Designing a nanobody against a Streptomyces DUF6197 family protein

The surface this nanobody covers on its target, a DUF6197 family protein from Streptomyces, combines aspartate-rich loops with helices bearing methionine, valine and polar side chains. All structures here are models, and the effects on binding are computed estimates that no experiment has tested.

Target sequence: MTPEEILNSAADIIRRDGWYQGDNDNGDSSRGPVCLMGAIGRACTGNSRASIVDTMGDFEPGWEAAGDAVQRVVATIGTDYVGNWNDRRERTAEDVLLTLKKAAND

Starting nanobody: EVKLVESGGGLVQPGGSLRLSCAASGSISRIYLMGWYRQTPGKQRDLVADIRDRGRTYYGDSVKGRFTISRDNTKNTVYLQMNSLKPEDTAVYYCYGIFGDFRFYWGQGTQVTVSS

This is the structural model for those sequences.
């Protein structure tokens, strides 16, 4: 997957499964609501909680693309504190979806 | 770049304890996740435990209640306290982490052998 495909898939995951504020999901790592980083993890591995380690051998090219996808998010929001940004009290799911769309379009 | 160095592996009898350490060094700006996985020959890797950015922990089902992960943020170091060790815990234990560049890093591994 390319960084653009990962970011678009993450947005689709949030639309499908819901948005979560917290370290990475609500406890259902396959189908439950996810934070921004958890959505990227689920797009790459199918599991928002699973360490990328679980698929590292199977996703070596996707591993680098996932890093690049996250770096685009960092550039878009202006901070590498992505979890804190996701969890701000005023944050909305639409903020996160717009961020993913902007990062995907670079 | 980030370098991970594990220590604390060794030989131990069933029921014994070991403490693994993993120190991160290099260009560390942000630690998003650090943890441990293990590899037994001929088997898939097991995620043992990790600790995430805001301190939430995860444990694999086979180690819950026996292993404890902790972090010293002042030293960029994570620890794995392994109690009540069993022969099936025998594996190479790898430290891994995701840092400010959002790339995955892992160490060289440390052997843990639990002999009956």
């Amino acid at each position: 997957m390319t960084p653009e495909e990962i970011l678009n898939s993450a947005a689709d995951i949030i639309r499908r499964d819901g948005w979560y504020q917290g370290d990475n999901d609500n406890g259902d790592s396959s189908r439950g609501p996810v934070c921004l980083m958890g959505a990227i993890g689920r797009a790459c591995t199918g599991n928002s909680r699973a360490s990328i380690v679980d698929t590292m051998g199977d996703f070596e090219p996707g591993w680098e693309a996932a890093g690049d996808a996250v770096q685009r998010v960092v550039a878009t929001i202006g901070t590498d504190y992505v979890g804190n940004w996701n969890d701000r009290r005023e944050r909305t799911a639409e903020d996160v979806l717009l961020t993913l769309k902007k990062a995907a379009n670079d | 770049e980030v370098k991970l160095v594990e220590s604390g592996g060794g030989l131990v009898q069933p029921g014994g304890s070991l403490r693994l350490s993993c120190a991160a060094s290099g260009s560390i700006s942000r630690i998003y996740l650090m943890g441990w996985y293990r590899q037994t020959p001929g088997k898939q890797r097991d995620l043992v435990a990790d600790i995430r950015d805001r301190g939430r922990t995860y444990y694999g089902d086979s180690v819950k209640g026996r292993f404890t992960i902790s972090r010293d943020n002042t030293k960029n170091t994570v620890y794995l306290q392994m109690n009540s060790l069993k022969p099936e815990d025998t594996a190479v234990y790898y430290c891994y982490g995701i840092f400010g560049d959002f790339r995955f890093y892992w160490g060289q591994g440390t052997q843990v052998t639990v002999s009956s």

Residues are numbered sequentially along each chain, not by an antibody scheme. Every swap is made in the binder, on the best design so far, called the template.

1. Binder Arg30 in CDR1 lies against target Tyr81, and Ile98 in CDR3 grazes target Ile52. What does R30V/I98V do? Predicted affinity is higher, and this design becomes the template. Val30 contacts target Asp80 and Tyr81, Val98 settles against target Ile52, and binder Ser29 gains hydrogen bonds to Asp80 and Tyr81. Smaller side chains may let the loops sit closer, though neither swap can be credited alone.

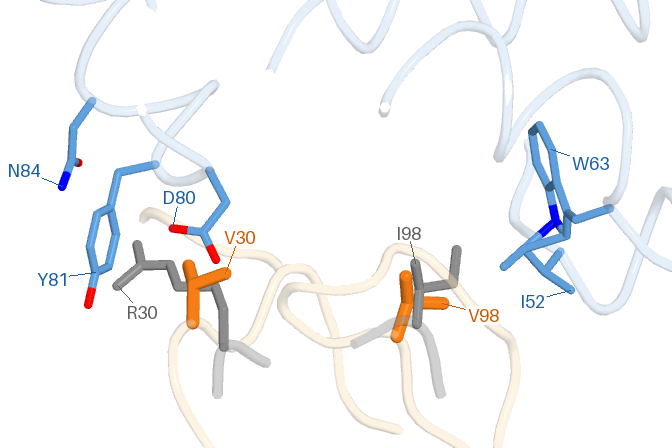
R30V/I98V near target Ile52, Asp80 and Tyr81, with old side chains gray, new ones orange and target residues blue. Each close-up shows one of several predicted models, with close polar atoms joined by dashes; the text follows the consensus of the predictions, so the two can differ.

2. Binder Arg54 in CDR2 forms salt bridges with target Asp23 and Asp87 and hydrogen bonds to the backbones of target Gly22 and Gly83. Binder Tyr96 in CDR3 rests on target Val53. How does R54T/Y96H fare? It is predicted to be severely damaging, with no reliable binding arrangement. Threonine lacks arginine's charge and reach, a likely cause, but the histidine may contribute.

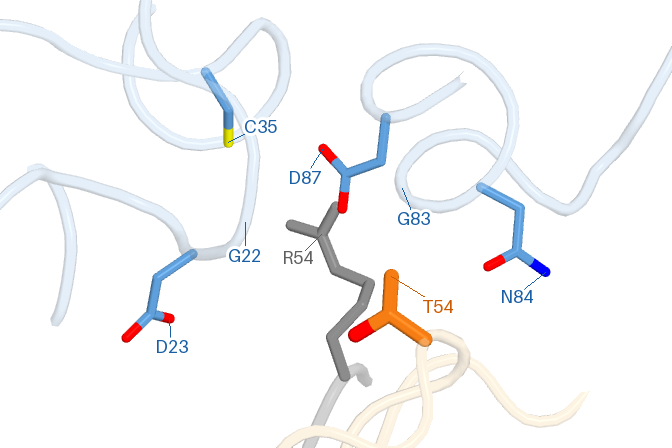
R54T beside target Asp23, Gly83 and Asp87.

3. Binder Tyr32 in CDR1 hydrogen-bonds to the backbone of target Asp80, while Arg54 bridges the target aspartates. What follows from Y32V/R54Q? The design is far less likely to bind, by the model, which cannot place it with confidence. Valine has no hydroxyl and glutamine no charge, so either loss could matter.

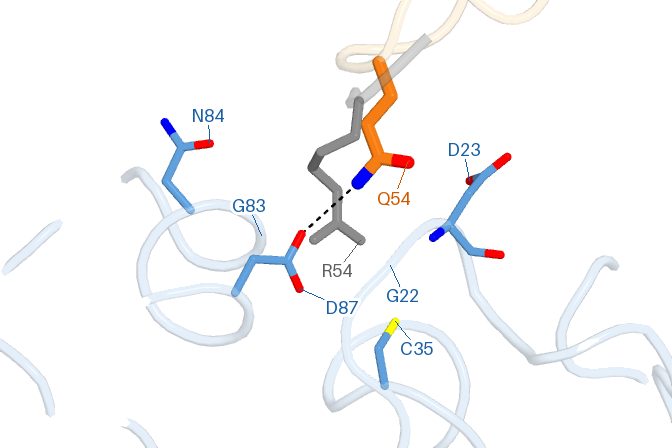
R54Q among target Gly22, Asp23, Gly83 and Asp87.

4. The backbone of binder Gly55 hydrogen-bonds to target Asp23, and binder Arg103 pairs with target Asp68. What is the effect of G55I/R103Y? The predicted effect is strongly negative, and no dependable complex emerges. Isoleucine may distort the CDR2 turn, while tyrosine gives up a salt bridge; the two costs cannot be separated.

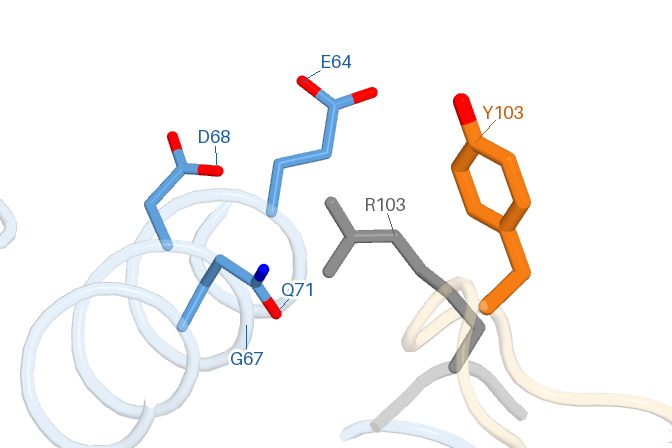
R103Y near target Glu64, Asp68 and Gln71.

5. Suppose R54Q/Y96W replaces the arginine at target Asp23 and Asp87 and enlarges the ring on target Val53. What happens? Predicted affinity is much lower, and the binder's position is uncertain. Replacing Arg54 is a recurring feature of such losses, which casts more suspicion on the glutamine than on the tryptophan.

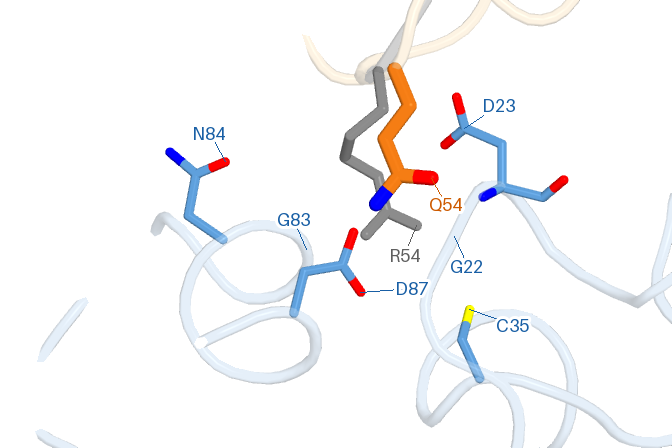
R54Q laid onto the template's pose, near target Asp23 and Asp87.

6. Binder Phe104 in CDR3 nestles against target Ile52, Val53 and Met56. How does F104P compare? It is superior by the score and is carried forward. Pro104 only brushes target Met56 and Trp63; binder Tyr58 gains a hydrogen bond to target Asn24, and binder Arg103 loses its salt bridge. These contacts do not readily explain the gain, though proline may stiffen CDR3 in a suitable shape.

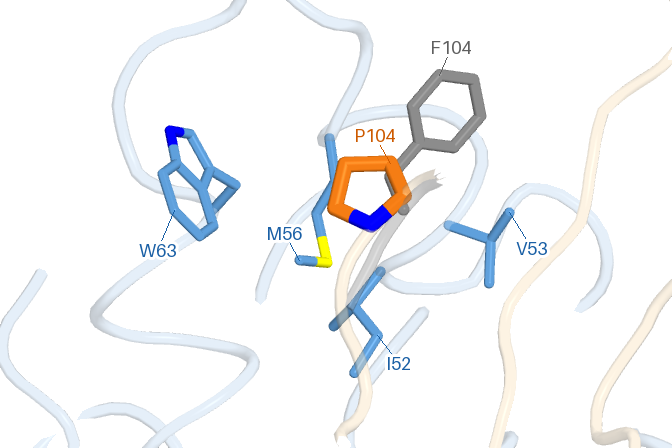
F104P beside target Ile52, Val53, Met56 and Trp63.

7. Binder Tyr32 now touches target Val82 as well as Asp80, and Arg54 still spans target Asp23 and Asp87. What comes of Y32S/R54K? It is predicted to be highly damaging, leaving no trustworthy docking. Lysine keeps the charge but probably cannot reproduce arginine's spread of hydrogen bonds, and losing the tyrosine ring may also count.

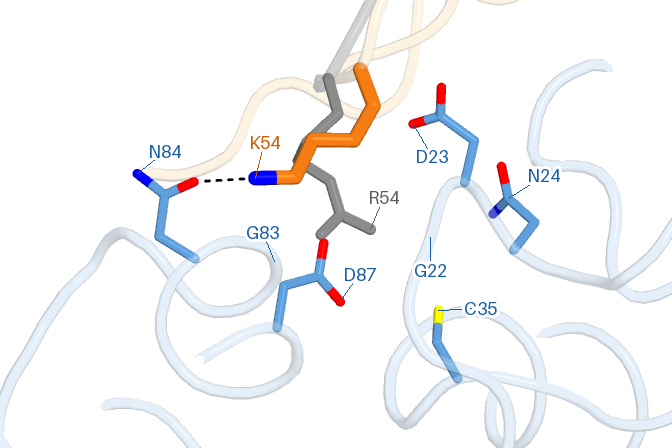
R54K near target Gly22, Asp23, Gly83 and Asp87.

8. Binder Gly55 and Arg56 both hydrogen-bond to target Asp23. Arg56 also forms a salt bridge with target Asp25, while lying near the like charge of target Arg49. Where does G55V/R56T stand? It is far inferior by the score, with no convincing placement. Any relief from repulsion seems outweighed by the lost salt bridge, by strain from branched residues in the turn, or by both.

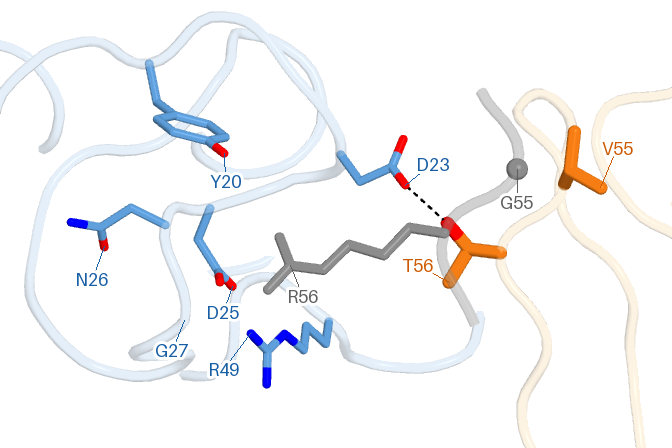
G55V/R56T near target Asp23, Asp25 and Arg49.

9. Binder Tyr58 hydrogen-bonds to target Asn24 and leans on target Arg49, and Val98 now touches target Val53. What does Y58N/V98D bring? Predicted affinity is lower. Asn58 makes no lasting contact, and Asp98 lies against target Ile52. Asparagine may be too short, and a carboxylate probably suits that nonpolar patch poorly.

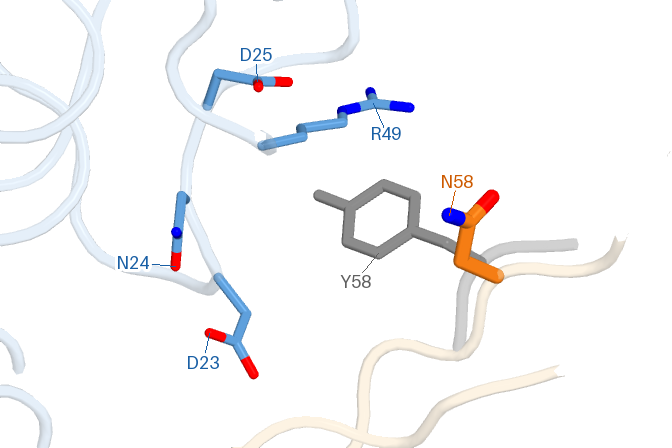
Y58N beside target Asn24 and Arg49.

10. Binder Phe102 in CDR3 sits against target Met37, Ile52 and Val70, and Arg54 pairs with target Asp23 and Asp87. How does R54D/F102L turn out? The predicted effect is sharply negative, and the model settles on no clear complex. An aspartate facing two target aspartates should be repelled, so little can be learned about the leucine.

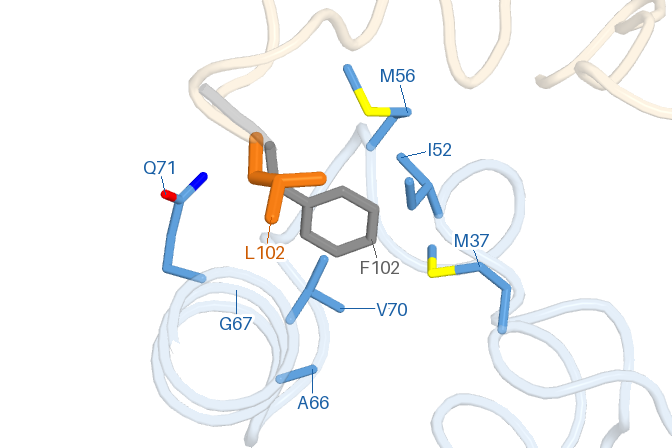
F102L among target Met37, Ile52 and Val70.

11. R54Y/Y58F puts a ring where arginine meets the target aspartates and removes the hydroxyl near target Asn24. What is the result? By the model, binding is much less likely, and no credible arrangement is found. Tyrosine has bulk but cannot supply the salt bridges, plausibly the larger of the two costs.

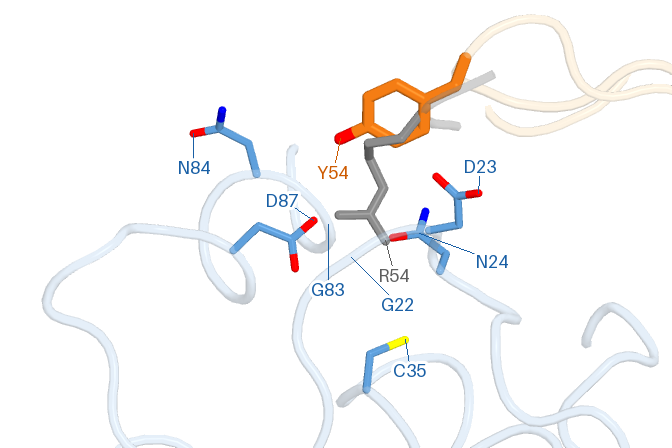
R54Y near target Asp23, Asn24 and Asp87.

12. What does R54Q do alone, at the position that links target Gly22, Asp23, Gly83 and Asp87? Predicted affinity is far lower, again without a reliable placement. This design isolates the position: a neutral amide in place of Arg54 suffices for the loss, probably because this acidic site needs both positive charge and several hydrogen-bond donors.

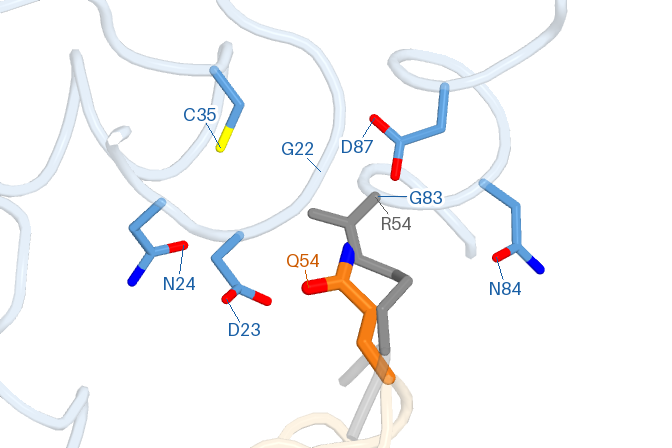
R54Q beside target Gly22, Asp23, Gly83 and Asp87.

13. F102M exchanges the ring on target Met37, Ile52 and Val70 for a flexible chain. Does it matter? The swap is predicted to be tolerated, with about the same standing, and the template stays. Met102 contacts target Gly67 and Val70, while binder Pro104 and Trp106 pick up target Phe59. An aromatic ring appears dispensable here.

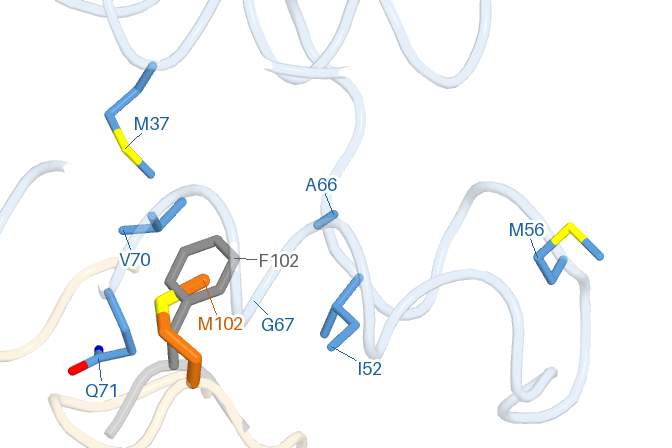
F102M near target Met37, Ile52, Gly67 and Val70.

14. Binder Leu33 in CDR1 has no consistent target contact, and Phe102 occupies the nonpolar patch around target Val70. What about L33V/F102T? It is predicted to be advantageous and becomes the template. Thr102 touches target Gly67 and Val70 and hydrogen-bonds to the Gly67 backbone and target Gln71. Binder Arg54 gains a bond to target Asn24 as Tyr58 loses its own. The threonine's polar bonds offer a likely explanation, though Val33 could help indirectly.

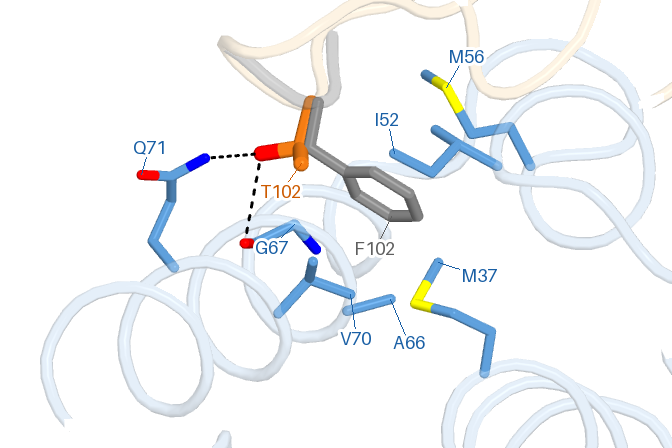
F102T beside target Gly67, Val70 and Gln71.

15. With binder Thr102 bonded to target Gly67 and Gln71, how does T102H perform? It is inferior by the score. His102 still touches target Gly67 and Val70 but makes neither hydrogen bond. Polarity alone seems insufficient; the small hydroxyl side chain probably fits this helix better.

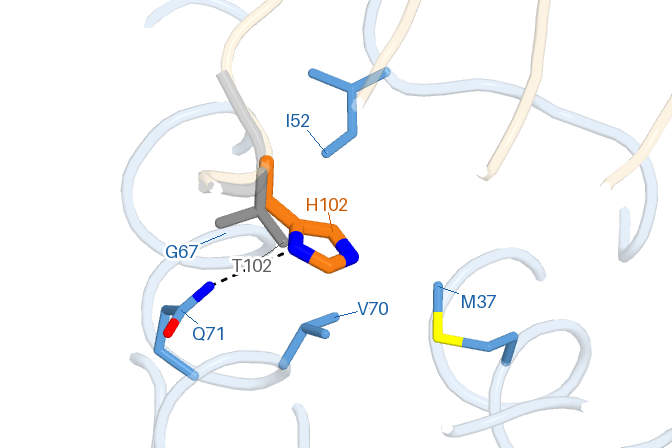
T102H near target Gly67, Val70 and Gln71.

16. Binder Arg56 bonds to target Asp23 and Asp25, and Tyr96 rests on target Val53. What does R56F/Y96W yield? The predicted effect is negative. Trp96 keeps Val53 and adds target Gly57, but Phe56 merely skims target Arg49, and binder Arg52 and Arg54 each lose a contact with Asp23. Removing Arg56 probably loosens CDR2 against the acidic loop.

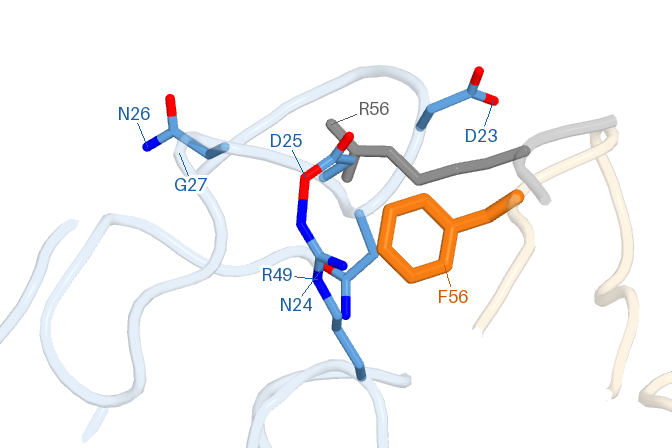
R56F beside target Asp23, Asp25 and Arg49.

17. The backbone of binder Gly100 hydrogen-bonds to target Gln71, and Tyr96 contacts target Val53. How does Y96F/G100I fare? It is less likely to bind, by the model. Ile100 keeps the bond and reaches target Val70, Asp80 and Val82, but the binder shifts, Phe96 makes no stable contact, and binder Ser29 and Tyr32 lose their bonds to Asp80. The added bulk may displace CDR1.

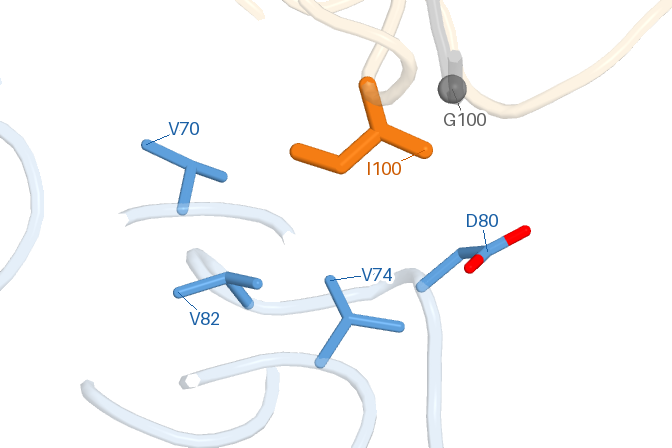
G100I among target Val70, Val74, Asp80 and Val82.

18. Binder Tyr32 touches target Met37 and bonds to target Asp80, while Arg54 holds target Asp23 and Asp87. What does Y32F/R54L do? Predicted affinity is much lower. The binder moves, with Phe32 against target Met37 and Val70 and Leu54 touching only target Gly83; binder Arg52 and Gly55 also lose contacts with Asp23. Nonpolar packing apparently cannot replace the lost polar network.

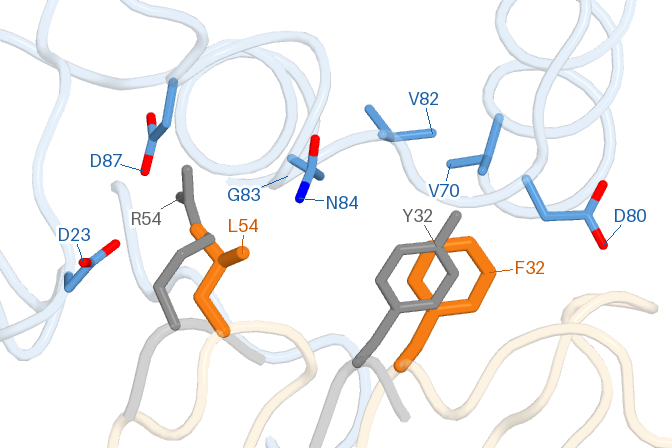
Y32F/R54L near target Asp23, Val70, Asp80 and Gly83.

The best overall is design 14, which carries R30V/L33V/I98V/F102T/F104P. It is far superior to the start by the score, and its modeled interface is moderately confident.

Final nanobody: EVKLVESGGGLVQPGGSLRLSCAASGSISVIYVMGWYRQTPGKQRDLVADIRDRGRTYYGDSVKGRFTISRDNTKNTVYLQMNSLKPEDTAVYYCYGVFGDTRPYWGQGTQVTVSS

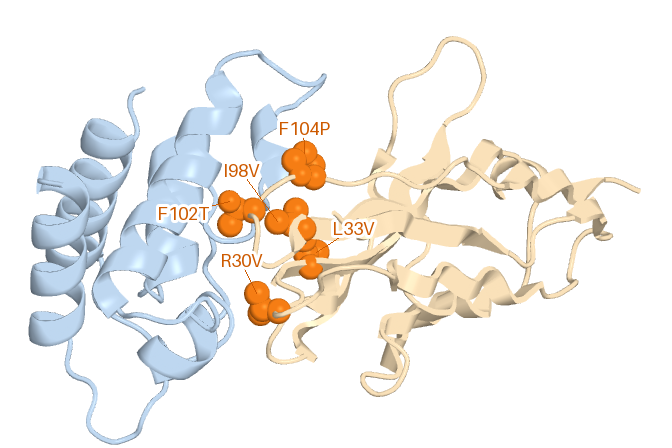
The whole final complex, with the target pale blue, the binder pale orange and side chains that differ from the start as orange spheres.

The predictions favor, above all, a positively charged CDR2 against the target's acidic surface. Binder Arg54 spans target Asp23 and Asp87, and every design replacing it fares far worse, although only glutamine is tested alone. Paired swaps also support keeping binder Gly55 for the turn, Arg56 for target Asp23 and Asp25, and Tyr58 for target Arg49.

Elsewhere the predictions favor compact binder side chains: threonine at 102 to bond with target Gly67 and Gln71, proline at 104, and valines at 30 and 98, which are supported only as a pair. Binder Ser29 and Tyr32 appear to secure the target's Asp80 loop. The models count against histidine at 102 and, less certainly, against an acid at 98 or bulk at Gly55 and Gly100. Extra packing is not expected to pay when it costs established hydrogen bonds and salt bridges.